Researcher: Which surface of the target does this nanobody cover?

Modeller: The target is an anti-sigma factor antagonist from Acidimicrobiales, and the binder covers a patch of loops, strand residues and helix ends that reaches its C-terminus. All structures and binding effects here are computed, not measured.

Researcher: The target sequence is: MSDELSRPALLDVTVDRGATSTTILLAGDLDPATAPTLAAAIDEVVADPTVDALVLDLAGLAFVDSSGLRAFVTAREALADRGTGLVLRNPSPNTRRLLDITGLGEIIAVE

The starting binder is: DVQLQASGGGSVQAGGSLRLSCVASQNIGSFNQMGWYRQVPGSQRERVALIHNDKIKYAGSVEGRFTISRDNAKNSIYLQMNNLKPEDSAVYYCRAIGRRLYWGQGTQVTVSS

In silico complex, binder last:
């Protein structure tokens, strides 16, 4: 039983600021414990009024649950007030299936 | 899926006008964002104008001279470019965010002094 492992981030975020969009690369788990980390990263990025599109790159996302999906919806709503588009990129097959089942792929851009 | 076709570029003398069109292959009423970007060789693309829902944004360098508009019945957005300057010479691209992020092919605008 291993309880005391080092404490790596459960969700690691990396920001890549581009000319036409800014990308947040996610690695790890998106769940109730880590959703605030994503929200904080999004708030920091969109404080820059020149950000017209935010891409969440999901390639490194090992786990996402319904609260993680809710975080995407909350982000879309907050970004709309700023005139900033939201794009989800590179969902795993499991994440894509969850997006399809919930119908979120109909309201959030997914590529 | 969705294709964006930009047109209306060309050569014009400084002070002249051009109107760019971007036609989508599907209904644009569901798109959250549509806009125009431009690029000169060796530089990054930069925003010229965009519409996000009912909000419109312009680059400072074109404000007052360029006007973006949309016509949902024709599945199109437009960029009216007045009082063109040599600095406006670039390839102009349309971009949309709907069910995915879409880019159109570029259309060349060349403004001679």
């Amino acid at each position: 039983m291993s309880d005391e492992l080092s404490r790596p981030a459960l969700l690691d975020v990396t920001v890549d600021r581009g000319a036409t969009s800014t990308t947040i690369l996610l690695a790890g788990d998106l769940d109730p414990a880590t959703a605030p980390t994503l929200a904080a990263a999004i708030d920091e990025v969109v404080a820059d009024p020149t950000v017209d599109a935010l891409v969440l790159d999901l390639a490194g996302l090992a786990f996402v649950d319904s609260s993680g999906l809710r975080a995407f919806v909350t982000a879309r709503e907050a970004l709309a007030d700023r005139g900033t588009g939201l794009v989800l990129r590179n969902p795993s097959p499991n994440t894509r299936r969850l997006l399809d089942i919930t119908g979120l792929g109909e309201i959030i851009a997914v590529e | 899926d969705v294709q964006l076709q930009a047109s209306g570029g060309g050569s014009v003398q400084a002070g002249g006008s051009l109107r760019l069109s971007c036609v989508a292959s599907q209904n644009i009423g569901s798109f959250n964002q549509m806009g125009w970007y431009r690029q000169v060789p060796g530089s990054q693309r930069e925003r010229v104008a965009l519409i996000h829902n009912d909000k419109i944004k312009y680059a400072g360098s074109v404000e007052g001279r360029f006007t973006i508009s949309r016509d949902n019945a024709k599945n199109s957005i437009y960029l009216q470019m007045n009082n063109l300057k040599p600095e406006d010479s670039a390839v102009y691209y349309c971009r949309a965010i709907g069910r995915r992020l879409y880019w159109g092919q570029g259309t060349q605008v060349t403004v001679s002094s």

Numbering runs sequentially along each chain, not by an antibody scheme, and the parent is the best design so far. What is the first round's verdict on Leu50Ser with His52Met: tighter, looser or the same?

Modeller: Tighter, by prediction, and the pair forms the new parent. In the binder's CDR2, Leu50 rests against target Asp52, which serine only grazes. Met52 keeps the histidine's contacts with target Gly83 and Thr84 and adds Ala80 and Gly85. Binder Arg47 trades its salt bridge to target Asp52 for a hydrogen bond to the Thr50 backbone. Removing a greasy group beside a carboxylate may help, but neither substitution can take sole credit.

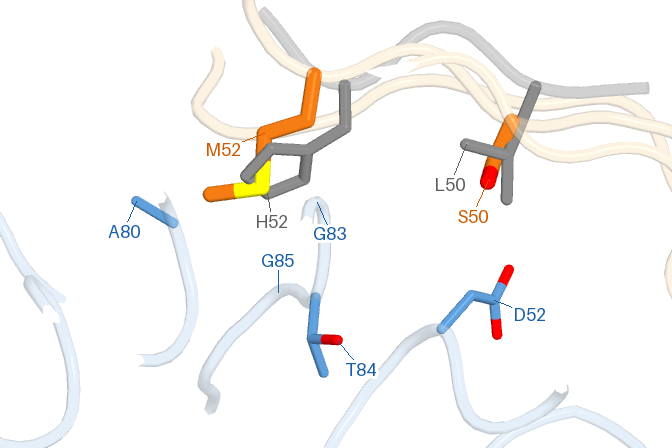
Leu50Ser and His52Met, with old side chains gray, new ones orange, and target Asp52, Ala80 and Gly83 to Gly85 blue. Only one of the repeated predictions is pictured each time, with dashes for its possible hydrogen bonds; the text follows the consensus of the predictions, so the two can differ.

Researcher: Could Met52Arg with Ile97Tyr weaken the interaction?

Modeller: Yes, it is expected to weaken greatly, and no reliable pose emerges. The parent's Met52 and CDR3 Ile97 cover a largely nonpolar patch including target Ala80, Gly85 and Val87. A charge and a bulky ring may fit it poorly.

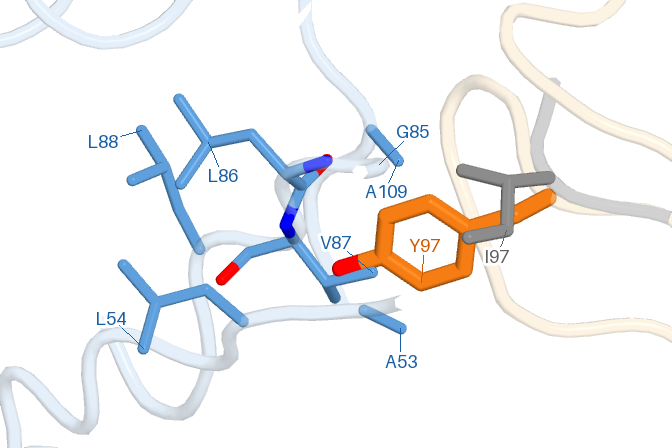
Ile97Tyr laid onto the parent's pose, near target Ala53, Gly85 and Val87.

Researcher: Does Lys55Arg with Leu101His compromise recognition?

Modeller: Yes, predicted recognition suffers badly. Binder Lys55 lies against target Gly83, while Leu101 hydrogen-bonds through its backbone to target Glu111. Both contacts could in principle survive, so they don't explain why this variant cannot be placed with confidence.

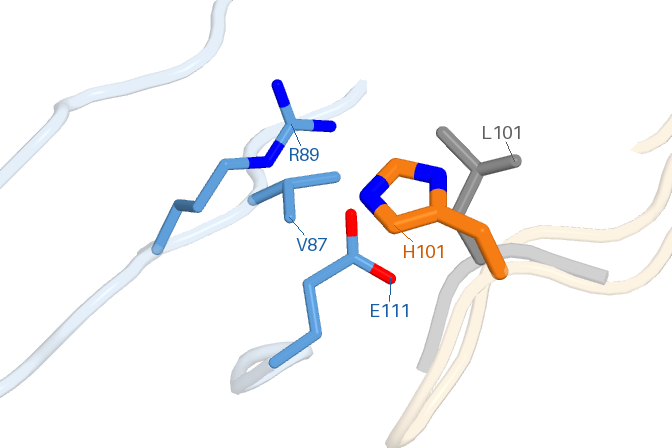
Leu101His laid onto the parent's pose, beside target Val87, Arg89 and Glu111.

Researcher: Would Gln33His with Ser50Asn strengthen the grip?

Modeller: No, the modelled grip is far weaker and the pose uncertain. Gln33, in CDR1, hydrogen-bonds to the backbone of target Asp52 and Gly83. A rigid ring may miss that geometry, though the larger Asn50 beside target Asp52 could also matter.

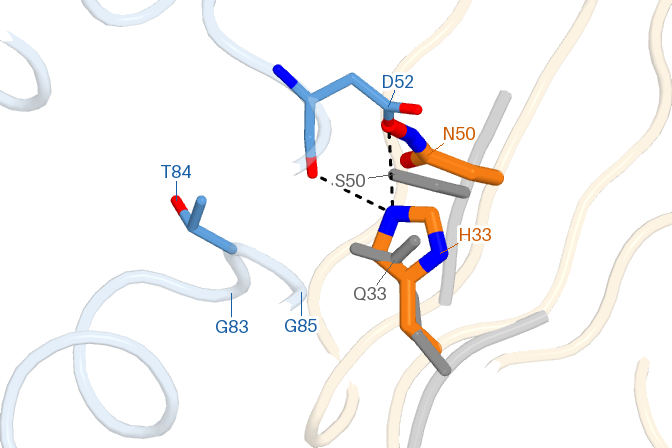
Gln33His and Ser50Asn with target Asp52 and Gly83 to Gly85.

Researcher: Is binding worse or better with Leu101Tyr?

Modeller: Much worse in the prediction, with no dependable pose. Tyrosine has the same backbone to offer target Glu111, so I infer that its large ring is hard to accommodate.

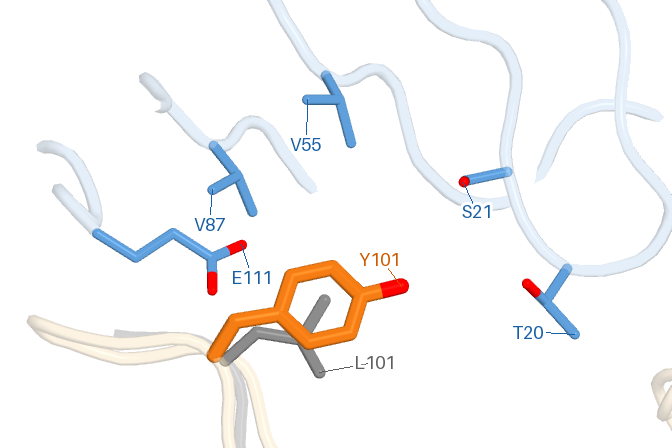
Leu101Tyr with target Thr20, Val87 and Glu111.

Researcher: I'm worried Asn32Trp with Met52His might wreck binding. Should I be?

Modeller: Yes, binding is predicted to worsen sharply. Binder Asn32 hydrogen-bonds to target Arg76 and the Ile107 backbone, whereas tryptophan leans on Arg76, Ala80 and Gly85. His52 keeps target Ala80 and Gly83 but loses Thr84 and Gly85. Either change could carry the cost.

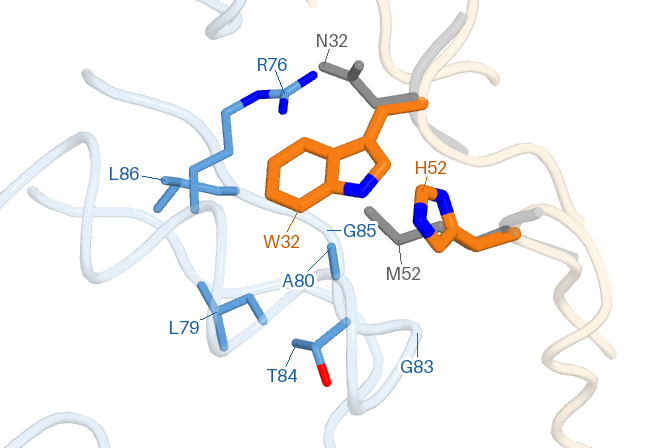
Asn32Trp and Met52His with target Arg76, Ala80 and Gly83 to Gly85.

Researcher: Tighter, looser or the same for Ile28Leu with Met52Asn?

Modeller: Far looser, as computed. Binder position 28 makes no lasting target contact either way. Asn52 touches target Gly83 and hydrogen-bonds to the Thr84 backbone, but gives up Ala80 and Gly85. A polar amide may be costly to bury there, or Leu28 may reshape CDR1.

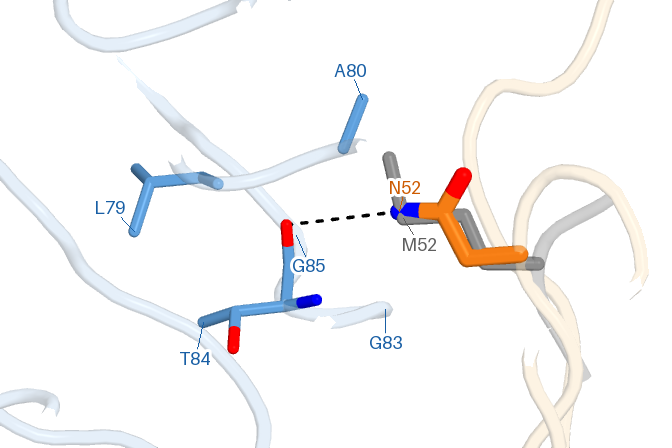
Met52Asn with target Ala80 and Gly83 to Gly85.

Researcher: Could Lys57Ile with Leu101Ile weaken the interaction?

Modeller: Yes, weaker binding is predicted. Binder Lys57 hydrogen-bonds to target Thr84 and the backbone of Val51 and Arg82. Isoleucine cannot do that and simply sits against target Asp52. Ile101 keeps its backbone bond and adds packing against target Val87 and Glu111, so the lost lysine bonds seem the likelier cause.

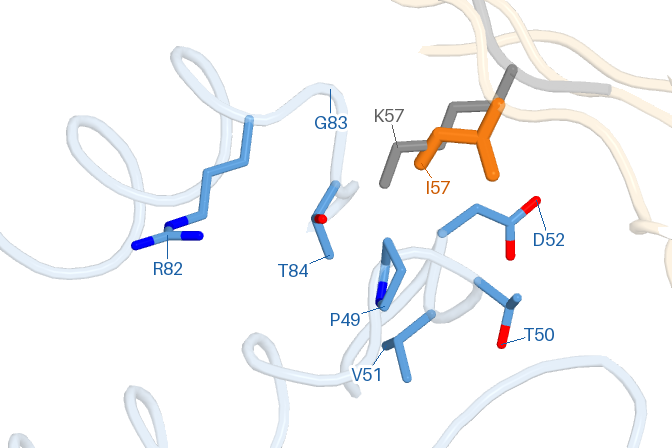
Lys57Ile with target Val51, Asp52, Arg82 and Thr84.

Researcher: Does Ser50Val with Leu101Ile compromise recognition?

Modeller: Yes, severely in the model, which finds no settled pose. Valine returns a nonpolar group to the neighbourhood of target Asp52. Since Ile101 keeps its bond to target Glu111 in the previous round, I suspect the valine, without proof.

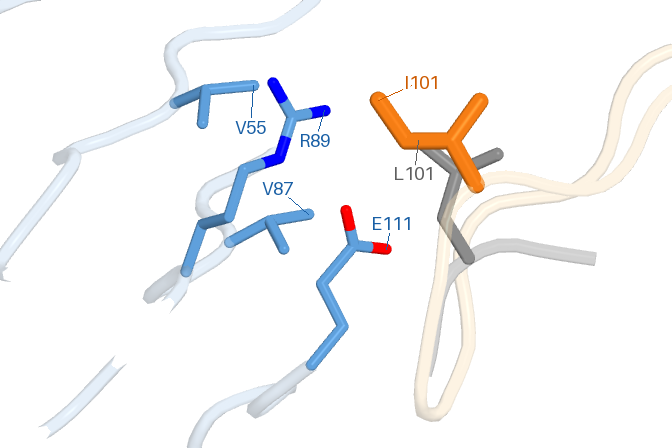
Leu101Ile with target Val87, Arg89 and Glu111.

Researcher: Would Met52Gly strengthen the grip?

Modeller: No, predicted binding stays roughly where it is, and the parent keeps methionine. Glycine only brushes target Gly83, losing Ala80, Thr84 and Gly85. Meanwhile binder Tyr37, Arg47 and Ser50 gain contacts with target Asp52, which may compensate. Methionine's packing thus looks dispensable, and its loss alone is unlikely to explain the earlier setbacks.

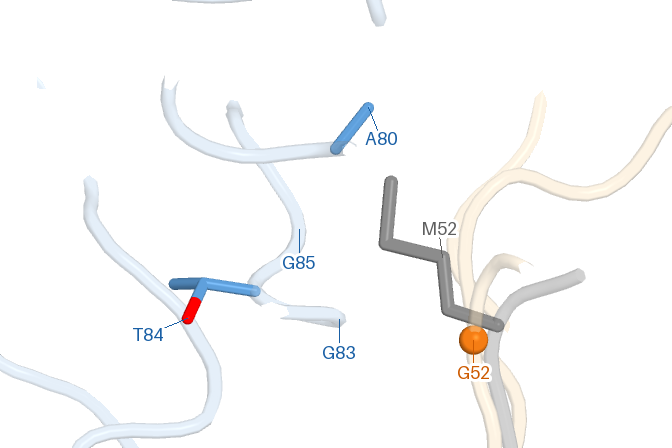
Met52Gly with target Ala80 and Gly83 to Gly85.

Researcher: Is binding worse or better with Ile97Thr?

Modeller: Far worse by prediction, with no trustworthy pose. Binder Ile97 covers target Gly85 and Val87. Threonine is similarly branched but smaller and polar, which suggests this strand needs hydrophobic cover.

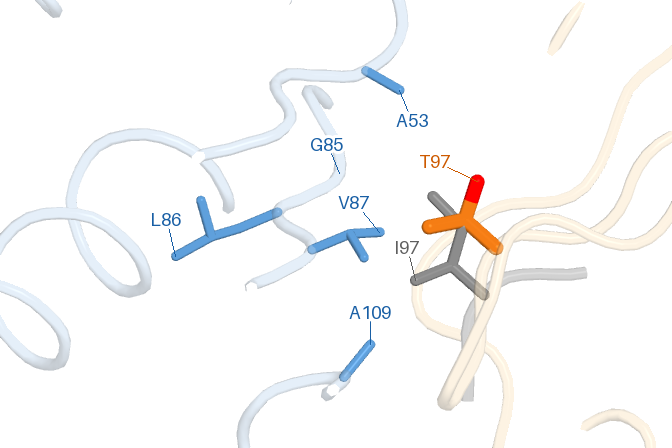
Ile97Thr with target Ala53, Gly85 and Val87.

Researcher: Should I worry that Gln33Glu might wreck binding?

Modeller: Yes, expected binding falls steeply, and the pose is unresolved. Glutamine's amide can donate hydrogen bonds to the backbone of target Asp52 and Gly83. Glutamate has nearly the same shape but cannot donate, and its charge probably repels that aspartate.

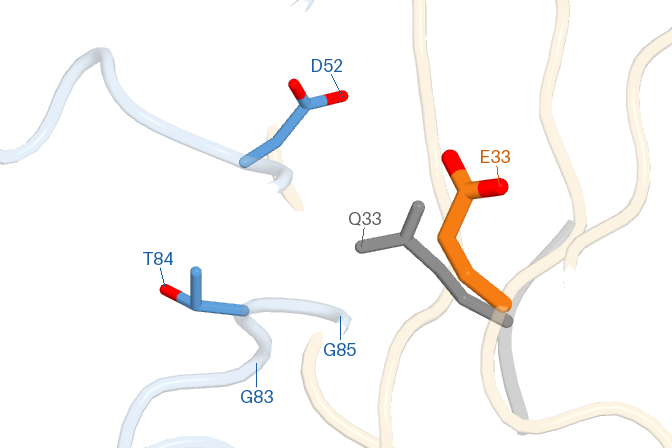
Gln33Glu laid onto the parent's pose, near target Asp52 and Gly83.

Researcher: What is the verdict on Asn32Trp with Gly98Arg: tighter, looser or the same?

Modeller: Tighter, as modelled, and both enter the parent. Binder Gly98 only skims target Ile108 and Ala109. Arg98 hydrogen-bonds to the target's Glu106 backbone and pairs backbone to backbone with Ala109. Trp32 gives up asparagine's bonds to target Arg76 and Ile107 and finds no stable contact. That points toward the arginine, although it is never tested alone.

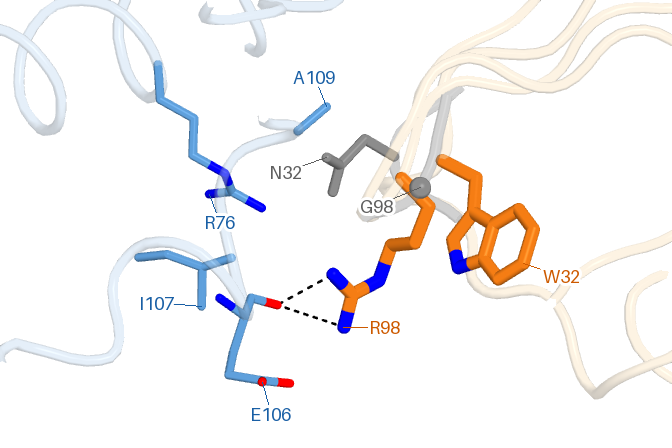
Asn32Trp and Gly98Arg with target Arg76, Glu106, Ile107 and Ala109.

Researcher: Could Arg95Asp weaken the interaction?

Modeller: Yes, a large loss is predicted, leaving no credible pose. Binder Arg95 forms a salt bridge with target Asp52 and hydrogen-bonds to the Thr20 backbone. Aspartate is shorter and oppositely charged, so it presumably forfeits both and adds repulsion.

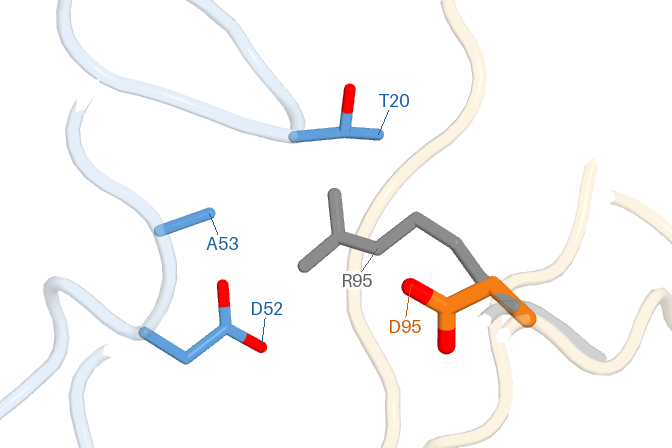
Arg95Asp laid onto the parent's pose, near target Thr20, Asp52 and Ala53.

Researcher: Does Gln33Arg with Ile97Thr compromise recognition?

Modeller: Yes, computed recognition is far poorer and the placement unclear. In this parent, Gln33 bonds to target Asp52 and touches Gly85, while Ile97 meets target Val87. Ile97Thr alone is already damaging in the earlier parent, so this round says little about arginine.

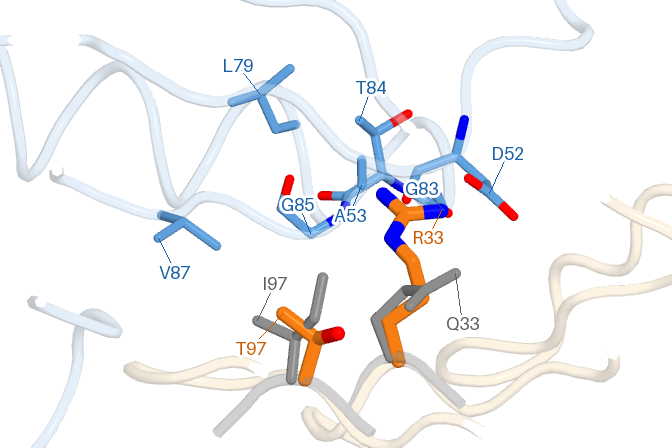
Gln33Arg and Ile97Thr laid onto the parent's pose, near target Asp52, Gly85 and Val87.

Researcher: Would Arg99Phe strengthen the grip?

Modeller: Yes, it strengthens predicted binding and joins the parent. Binder position 99 loses its salt bridge to target Glu106 but keeps its backbone pairing with Val110, and neighbouring Arg98 gains a bond to the target's Ile107 backbone. Phenylalanine shows no new packing of its own, so it may help by settling the loop.

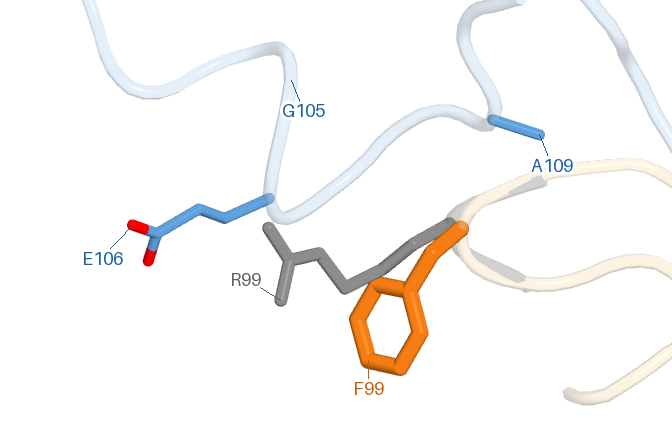
Arg99Phe with target Gly105, Glu106 and Ala109.

Researcher: Is binding worse or better with Ser50Val and Arg98His?

Modeller: Much worse, the model predicts, and it offers no firm pose. By now binder Ser50 hydrogen-bonds to target Asp52, which valine's side chain cannot do. Histidine probably also lacks arginine's reach to the backbone of target Glu106 and Ile107. The two effects cannot be separated.

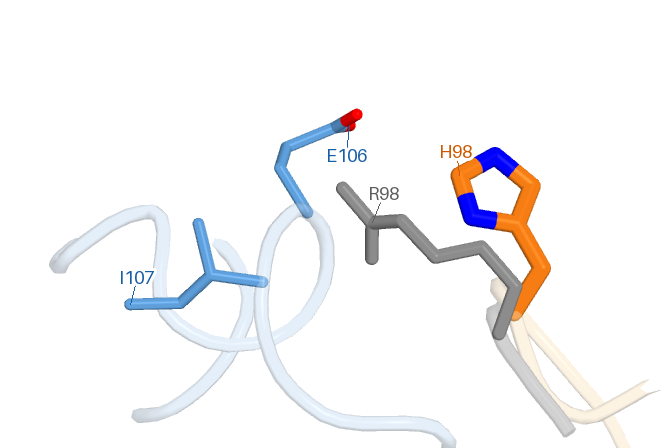
Arg98His with target Glu106 and Ile107.

Researcher: I'm worried about Phe99Ser with Leu101Ile. Should I be?

Modeller: Yes, binding is predicted to worsen. Ser99 still pairs with target Val110, and Ile101 retains leucine's contacts with target Val87 and Glu111. However, binder Arg98 loses its bonds to target Ile107 and Ala109, and binder Ile97 loses target Gly85. That suggests an indirect effect on the shape of CDR3.

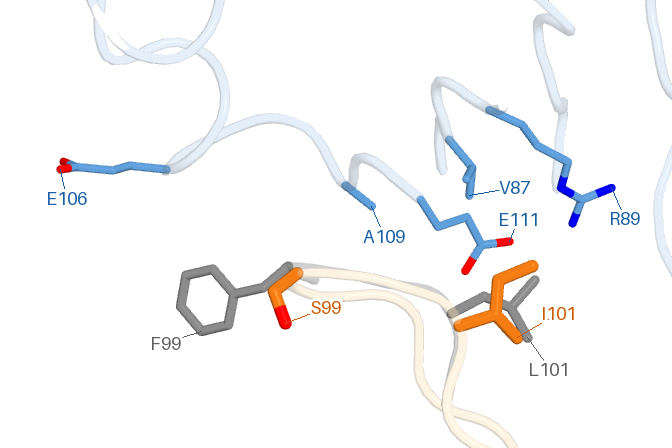
Phe99Ser and Leu101Ile with target Val87, Glu106, Ala109 and Glu111.

Researcher: And Lys57Tyr with Arg100Trp: tighter, looser or the same?

Modeller: Far looser in the prediction, with no convincing pose. The parent's Lys57 bonds to target Thr84 and the backbone of Pro49, Val51 and Arg82, a network tyrosine is unlikely to reproduce. Binder Arg100 only grazes target Ala109 to Glu111, but tryptophan's bulk could contribute too.

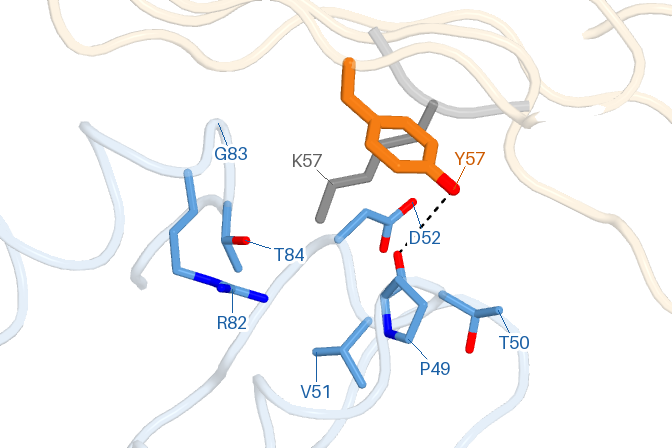
Lys57Tyr with target Pro49, Val51, Arg82 and Thr84.

Researcher: Which design comes out best overall?

Modeller: The one carrying Asn32Trp, Leu50Ser, His52Met, Gly98Arg and Arg99Phe. It is predicted to bind far better than the start, with a confidently modelled interface.

Its sequence is: DVQLQASGGGSVQAGGSLRLSCVASQNIGSFWQMGWYRQVPGSQRERVASIMNDKIKYAGSVEGRFTISRDNAKNSIYLQMNNLKPEDSAVYYCRAIRFRLYWGQGTQVTVSS

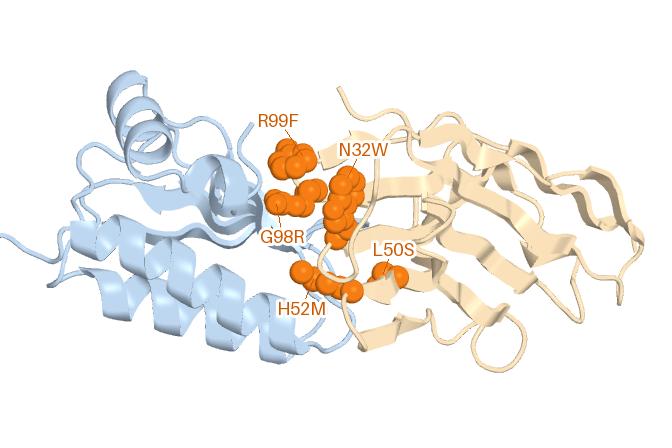
The whole final complex, with the target pale blue, the binder pale orange and the side chains that differ from the start as orange spheres.

Researcher: So what does this target want from a binder?

Modeller: The predictions favor polar and positive partners around target Asp52: salt bridges from binder Arg47 and Arg95, and hydrogen bonds from Tyr37 and a small Ser50. The nearby target backbone suits donors, namely the binder's Gln33 amide and Lys57 amine.

Over target Val87 they favor aliphatic side chains, Ile97 and Leu101. Along the target's C-terminal stretch they favor backbone pairing by CDR3, with a long donor, arginine, at binder position 98 and phenylalanine at 99. Binder position 52 accepts methionine or glycine, and Trp32 has no demonstrated benefit of its own.

The clearest things to avoid, from single substitutions in the binder, are acids at 33 or 95, threonine at 97 and tyrosine at 101. Valine at 50, polar side chains at 52 and replacing Lys57 or Arg98 also look unfavorable, though that evidence comes only from paired substitutions.